# Reading the interface of a minibinder against a Streptomyces DUF1877 protein

Our target was a DUF1877 family protein from an unclassified Streptomyces.

Target sequence: MNVSLFPLPVQEVLSGFGWVVSRFQALRQDESAEVCDLGEDSGIVESFFARIEAGDVAKLAVSGGALLGDDGFGMVCSYLTVSQVREVSELLSYLDLRQVMGAAPEVLEGVIRGRIPEGYLDDLKSTLIDLWKIYETASRGDMCIVQIYEG

Starting minibinder, the first reference: SAAKTYRKILMNARGKGRPPSPSTTEDDFEALRNARTVEEFAEIFERIYGEPDDDARALIEEFVAAQ

A model of the two together, with the target as the first chain:
Amino acid sequence: MNVSLFPLPVQEVLSGFGWVVSRFQALRQDESAEVCDLGEDSGIVESFFARIEAGDVAKLAVSGGALLGDDGFGMVCSYLTVSQVREVSELLSYLDLRQVMGAAPEVLEGVIRGRIPEGYLDDLKSTLIDLWKIYETASRGDMCIVQIYEG
Amino acid sequence: SAAKTYRKILMNARGKGRPPSPSTTEDDFEALRNARTVEEFAEIFERIYGEPDDDARALIEEFVAAQ
Repeated sequence: MNVSLFPLPVQEVLSGFGWVVSRFQALRQDESAEVCDLGEDSGIVESFFARIEAGDVAKLAVSGGALLGDDGFGMVCSYLTVSQVREVSELLSYLDLRQVMGAAPEVLEGVIRGRIPEGYLDDLKSTLIDLWKIYETASRGDMCIVQIYEG
Repeated sequence: SAAKTYRKILMNARGKGRPPSPSTTEDDFEALRNARTVEEFAEIFERIYGEPDDDARALIEEFVAAQ
């Protein structure tokens, strides 16, 4: 299951699922930096937050938003309110990325059979930095975060 | 999360080769997403996909609890 996240003003979220998906597709076609693509790593990212006790709010950062809509075929959309985005952004600002990455051997032990692929930890670190950045951007702009589930 | 569980319900029906009934509309999917009880969800689900199996019932219970 792939997860993508991006900031969106509340007025655009209120326009509904069809508008939100059209915005997502446009941002993705343009390869916009405003889209954080967790890909299939969403579960691993949630495991990192759980391991470092980032609280119940860490459950919101990846997949915990309110259900907005779906296409009937497996694409589902959720979103976080402006106040939830601020809460998540604040909690993320207290995280030490070194501590998060230090948990990687323990988190990955039960998930990856065999060796960690070359460059995987660097890619994961970049993904976490991107996640933190989109929450900071959304919080400063008083925006929602949209969460798209697909694949 | 409610959204992840909801998606699992859709993928369960799809993975068992149960397409939506031809008469299914977007209003039916909206009603499904907004169902507040297991009974309400299951009734709408049955209209769209047919009677939920045990795996689907477990997911429906999880979804309603997470709402």

Every structure and change in binding you will hear about was predicted by computer, not measured at the bench.

## 1. R33A and Y49F

We began with R33A and Y49F, and predicted binding was much weaker. Arg33, on the binder's second helix, had rested against the target's Leu67 and Gly69 and formed a salt bridge with Asp70. Tyr49, on the third helix, had only grazed the target's Gly72. The candidate could not be placed reliably, but alanine has neither arginine's reach nor its charge, making R33A the likelier cause.

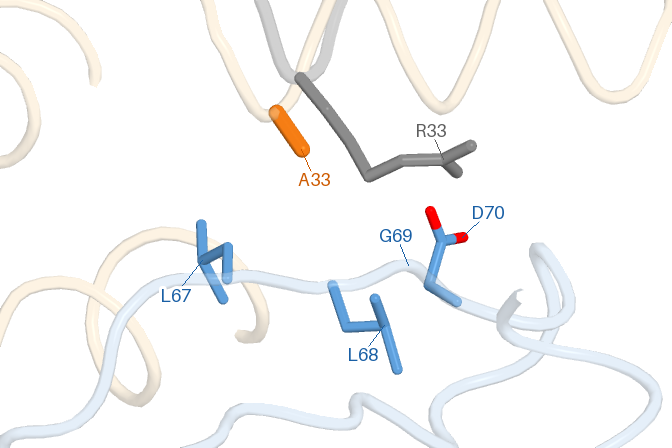
R33A beside target Leu67, Gly69 and Asp70, with the old side chain gray, the new one orange and the target's residues blue. Each close-up shows one of several predicted models, with close polar atoms joined by dashes; some don't hold up in repeat predictions, and the text doesn't count them.

## 2. A3R and L10V

Pairing A3R with L10V also weakened predicted binding sharply. Both sit on the binder's first helix, where Ala3 had nestled against the target's Leu67 and Tyr149, and Leu10 against Asp70. No dependable binding mode emerged. Arginine may have crowded a small, nonpolar site, or valine may have been too short and a poorer fit for a helix.

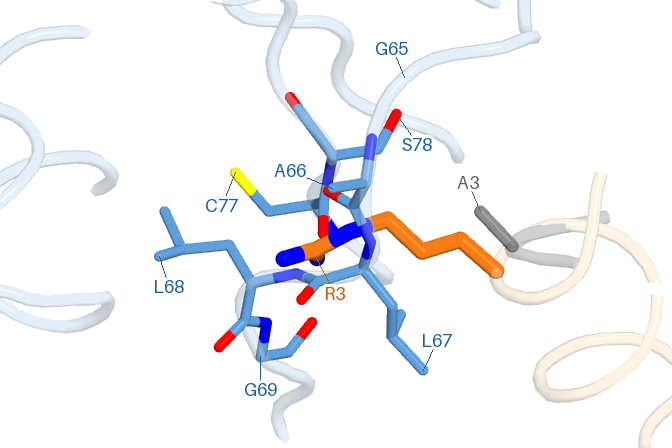
A3R near target Leu67 and Ser78, with the candidate overlaid on the reference pose.

## 3. A3K and R33M

With A3K and R33M, predicted binding fell far below the reference, and the binder's placement was uncertain. Lysine again put a long, charged chain where alanine had met the target's Leu67 and Tyr149. Methionine offered length at binder position 33, but no charge for the target's Asp70. Either could have been responsible.

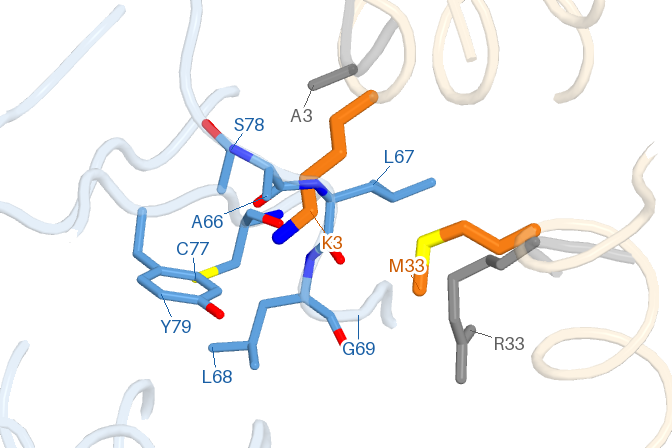
A3K and R33M near target Leu67, Gly69 and Ser78, overlaid on the reference pose.

## 4. R7Y and R33K

Next came R7Y and R33K, which left predicted binding essentially unchanged. The binder's Arg7 had lain among the target's Met1, Gly74, Val76, Tyr149 and Glu150, hydrogen bonding to the backbone of Gly74 and Gly151. Tyrosine occupied much the same site, bonding instead to the backbone of Glu150 and Gly151.

Notice that the binder's Lys33 kept both the packing and the salt bridge to the target's Asp70. That suggests a long, positive side chain mattered more there than arginine itself. With no gain, the starting design remained the reference.

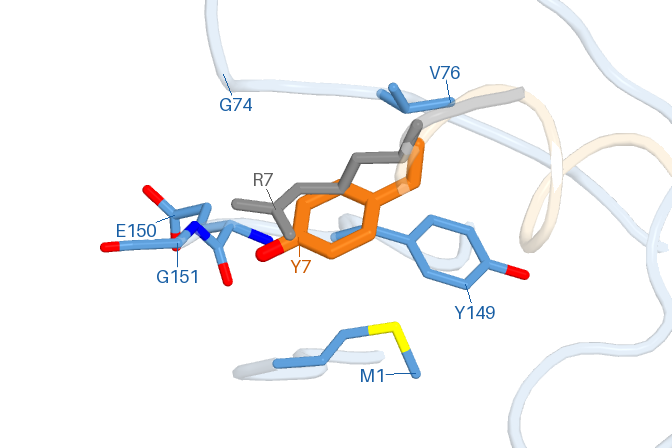
R7Y among target Met1, Val76, Tyr149, Glu150 and Gly151.

## 5. E26L and R33L

The candidate carrying E26L and R33L was predicted to bind far more weakly. Glu26, on the binder's second helix, had made no lasting contact with the target, whereas Arg33 had paired with the target's Asp70. The new complex was too uncertain to interpret, but leucine cannot form that salt bridge, so suspicion fell mainly on R33L.

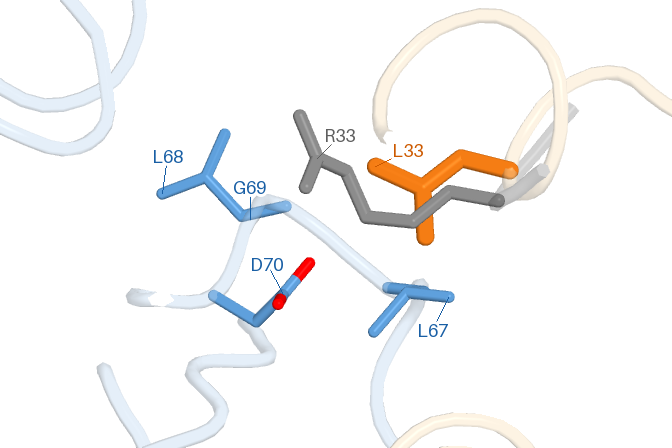
R33L near target Leu67, Gly69 and Asp70, overlaid on the reference pose.

## 6. L10N and R14L

L10N and R14L together brought a large drop in predicted binding. The binder's Leu10 had leaned on the target's Asp70, and Arg14, a turn further along, had hydrogen bonded to the backbone of Phe73. No trustworthy arrangement was found. Asparagine offers less nonpolar surface, and a leucine side chain cannot donate a hydrogen bond, so both losses may have counted.

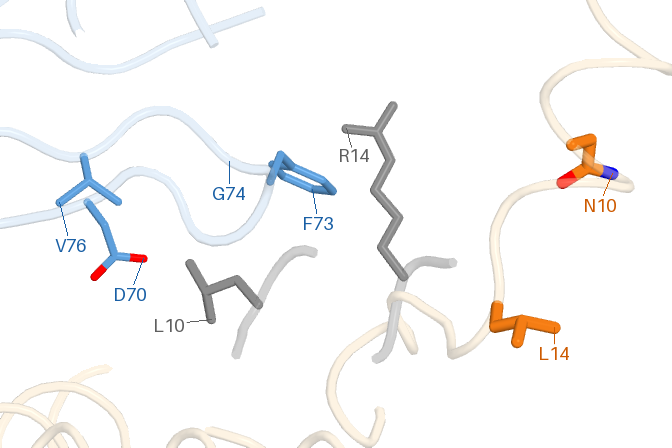
L10N and R14L near target Asp70 and Phe73, overlaid on the reference pose.

## 7. A3S and R33E

After A3S and R33E, predicted binding was again much weaker, with no well-defined position for the binder. Serine added a hydroxyl where alanine had touched the target's Leu67 and Tyr149. Glutamate was the more drastic substitution, reversing the charge opposite the target's Asp70 and probably turning attraction into repulsion.

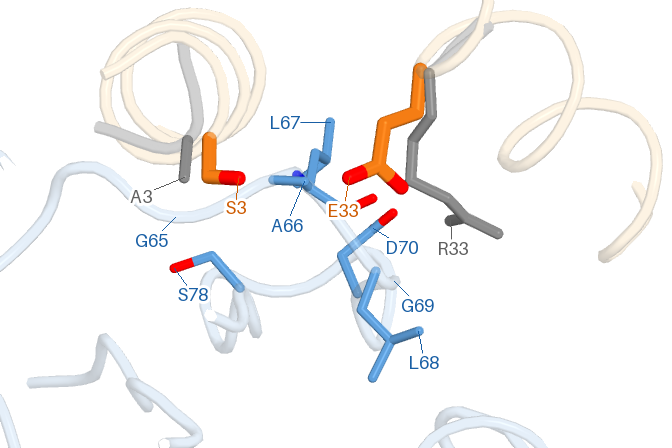
R33E and A3S near target Leu67, Asp70 and Ser78, overlaid on the reference pose.

## 8. R7K and R33H

Combining R7K with R33H weakened predicted binding greatly, and the placement was again unreliable. Lysine kept the charge at binder position 7, but might not have reproduced arginine's bonds to the target's Gly74 and Gly151 backbone. Histidine is shorter than arginine and mostly neutral, so it was probably a poor partner for the target's Asp70.

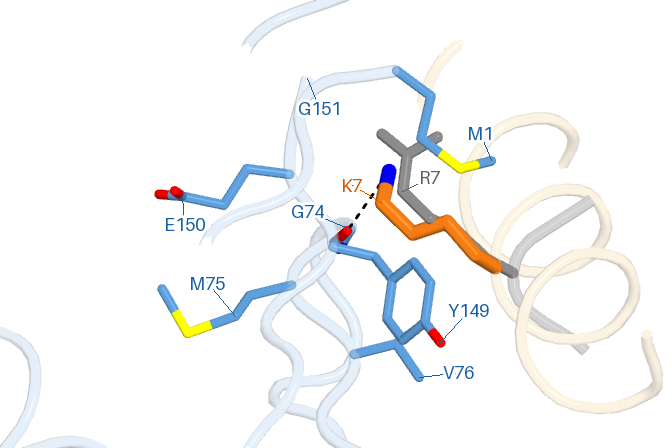
R7K among target Met1, Gly74, Val76, Tyr149 and Gly151.

## 9. K4E and M11I

For K4E with M11I, predicted binding was weaker. Lys4, on the binder's first helix, had touched the target's Met1, Ser63 and Tyr149 and formed a salt bridge with Glu46. The binder's Met11 had merely brushed Phe73 and Gly74. Although the candidate's contacts could not be established, setting glutamate opposite glutamate was the more obvious liability. The starting design stayed as the reference.

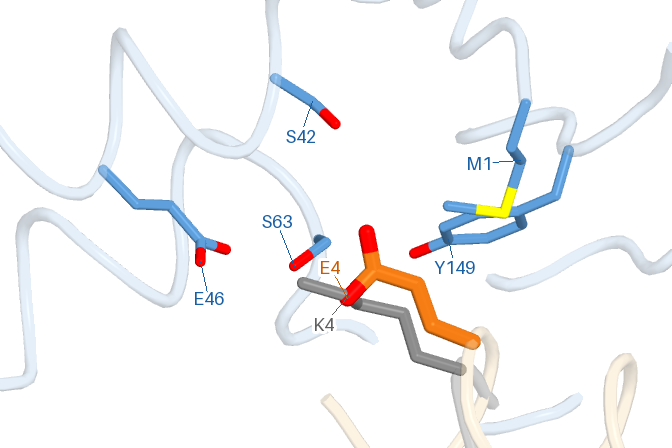
K4E near target Met1, Ser42, Glu46 and Ser63.

## 10. A3P and R7M

Then came A3P and R7M, and predicted binding became much stronger. The binder's Pro3 kept alanine's contacts with the target's Leu67 and Tyr149 and also reached Gly64 and Ser78. Proline is compact and is usually tolerated in a helix's first turn.

The binder's Met7 gave up arginine's backbone hydrogen bonds, but kept its packing partners and added the target's Met75. A flexible, uncharged chain plausibly suited the nonpolar surface of Met1, Val76 and Tyr149. Elsewhere, the binder's Lys4 gained a hydrogen bond to the target's Ser42, Met11 met Gly151, and Arg14 settled against Phe73. We cannot divide the credit between the substitutions, and both went into the new reference.

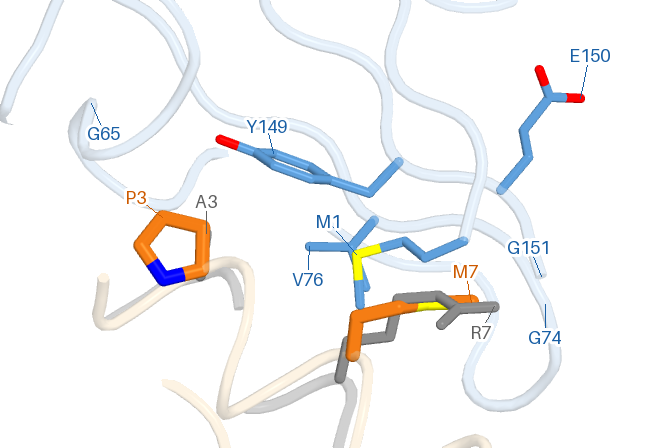
R7M and A3P near target Met1, Val76, Tyr149 and Glu150.

## 11. M7Y and R33N

Against this reference, M7Y and R33N gave far weaker predicted binding. The binder's Tyr7 bonded to the backbone of the target's Glu150 and Gly151, but lost methionine's contacts with Gly74 and Met75. Its Asn33 still touched Leu67, but let go of Gly69 and offered Asp70 a hydrogen bond in place of a salt bridge. The binder's Lys4 also lost its bond to the target's Ser42. Tyrosine had earlier appeared only in a candidate that matched the starting design, so both substitutions may have contributed.

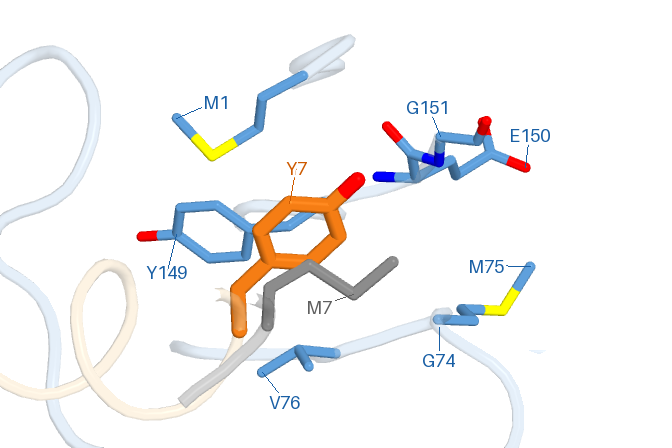
M7Y among target Met1, Gly74, Met75, Val76 and Glu150.

## 12. E26L and R33H

Predicted binding dropped steeply with E26L and R33H. Binder position 26 had no stable contact with the target before or after. The binder's His33 still lay against the target's Leu67 and Gly69, but the salt bridge to Asp70 was gone. This was our clearest hint that packing alone was not enough at position 33, although an indirect effect of E26L could not be excluded.

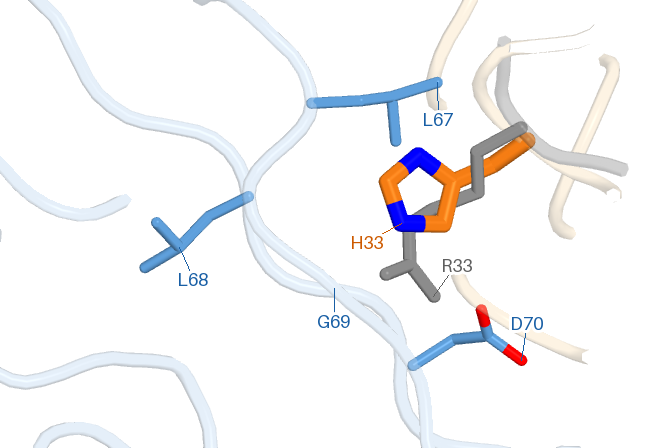
R33H beside target Leu67, Gly69 and Asp70.

## 13. P3G and M7L

P3G with M7L made little difference to predicted binding. The binder's Gly3 only skimmed the target's Leu67, Val76 and Tyr149, while Leu7 kept methionine's partners except Met75. The binder's Tyr6 lost touch with Leu67, but Leu10 reached Phe73 and Ser1 bonded to the Ser63 backbone.

So proline's extra packing was apparently dispensable in this pairing, and leucine seemed a workable stand-in for methionine. The reference kept Pro3 and Met7.

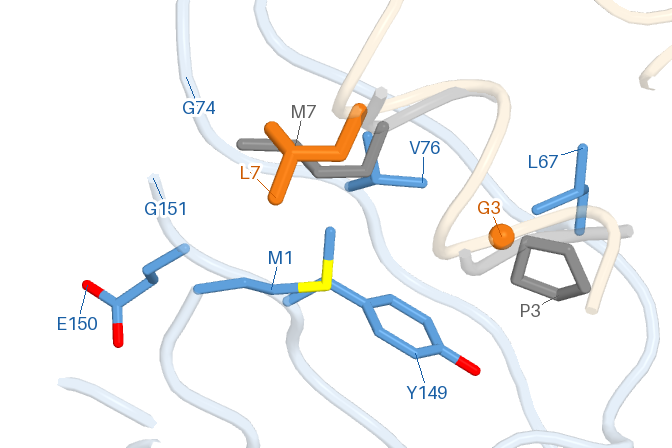
M7L and P3G near target Met1, Leu67, Val76 and Tyr149.

## 14. K4R and Y6P

Substituting K4R and Y6P left predicted binding much weaker, without a convincing placement. Arginine preserved the charge facing the target's Glu46. The binder's Tyr6, however, had covered the target's Leu67, Asp70 and Val76 and hydrogen bonded to Asp70. Proline removed that ring and hydroxyl, and this far into the helix it may also have distorted the backbone.

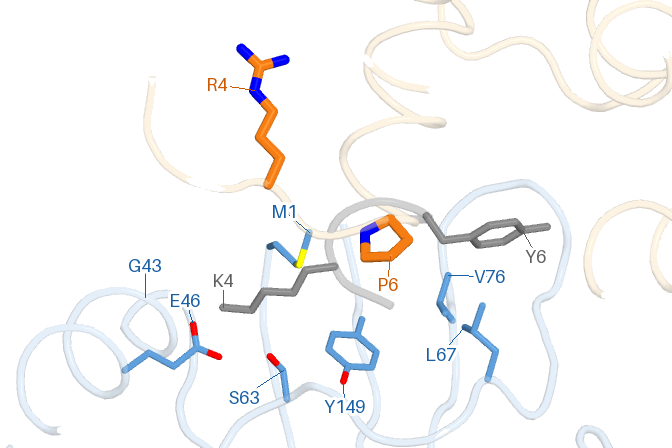
K4R and Y6P near target Glu46, Leu67 and Val76, overlaid on the reference pose.

## 15. P3R and M7I

With P3R and M7I, predicted binding weakened greatly and the binding mode became uncertain. As in the earlier candidates with arginine or lysine at binder position 3, a long, charged chain may have fitted poorly beside the target's Leu67 and Tyr149. Isoleucine branches closer to the backbone than methionine or leucine, and might also have sat awkwardly against the target's Val76.

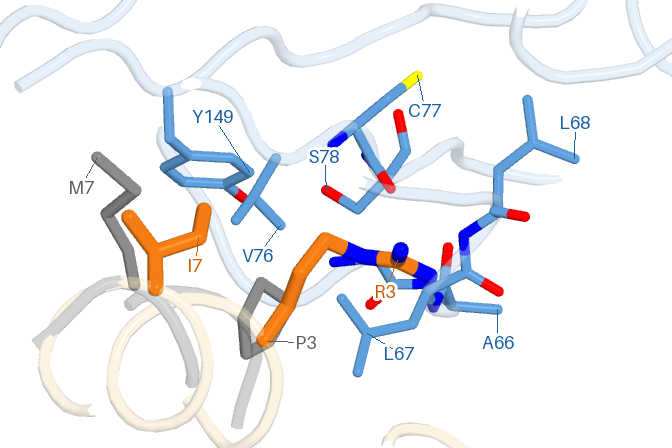
P3R and M7I near target Leu67, Val76, Ser78 and Tyr149, overlaid on the reference pose.

## 16. K4R and F29L

K4R paired with F29L made predicted binding stronger. The binder's Arg4 kept the salt bridge to the target's Glu46, the hydrogen bond to Ser42 and the contact with Met1, while releasing Ser63 and Tyr149. On the binder's second helix, Leu29 touched the target's Asp71 as well as Gly72, which phenylalanine had already reached. The binder's Met11 also gained contact with the target's Met1.

Leucine may have fitted that target loop better, or arginine may have held Glu46 more effectively; the contacts did not settle it. Both were carried forward, and the result suggested that Y6P had been the trouble in the earlier K4R pairing.

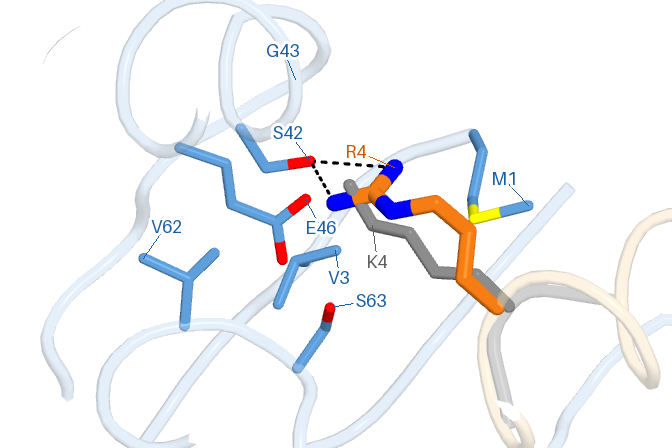
K4R near target Met1, Ser42, Glu46 and Ser63.

## What this target wants from a binder

The best design carried A3P, K4R, R7M and F29L. Its interface was modelled with confidence, and its predicted binding was much stronger than the starting design's.

Final sequence: SAPRTYMKILMNARGKGRPPSPSTTEDDLEALRNARTVEEFAEIFERIYGEPDDDARALIEEFVAAQ

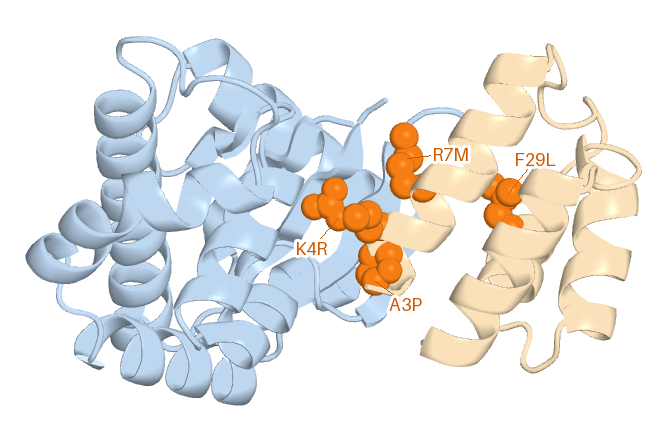
The final complex, with the target pale blue, the binder pale orange and the side chains that differ from the start as orange spheres.

Substitutions always came in pairs, so each preference is an inference. The predictions favored two positive anchors on the binder: arginine or lysine at position 4 facing the target's Glu46, and arginine, or perhaps lysine, at position 33 facing Asp70. Every candidate without that charge at 33 had much weaker predicted binding.

Between those anchors, the binder's first helix carried most of the interface. The predictions favored a compact residue such as proline at position 3, beside the target's Leu67 and Tyr149, and methionine or leucine at position 7, against Met1, Val76 and Tyr149. They also favored keeping the binder's Tyr6 and Leu10 by the target's Asp70 and Arg14 by Phe73, with Leu29 against Asp71 and Gly72.

On the binder, they argued against acidic residues at either anchor, long charged chains at position 3, proline at position 6 and, more tentatively, isoleucine at position 7.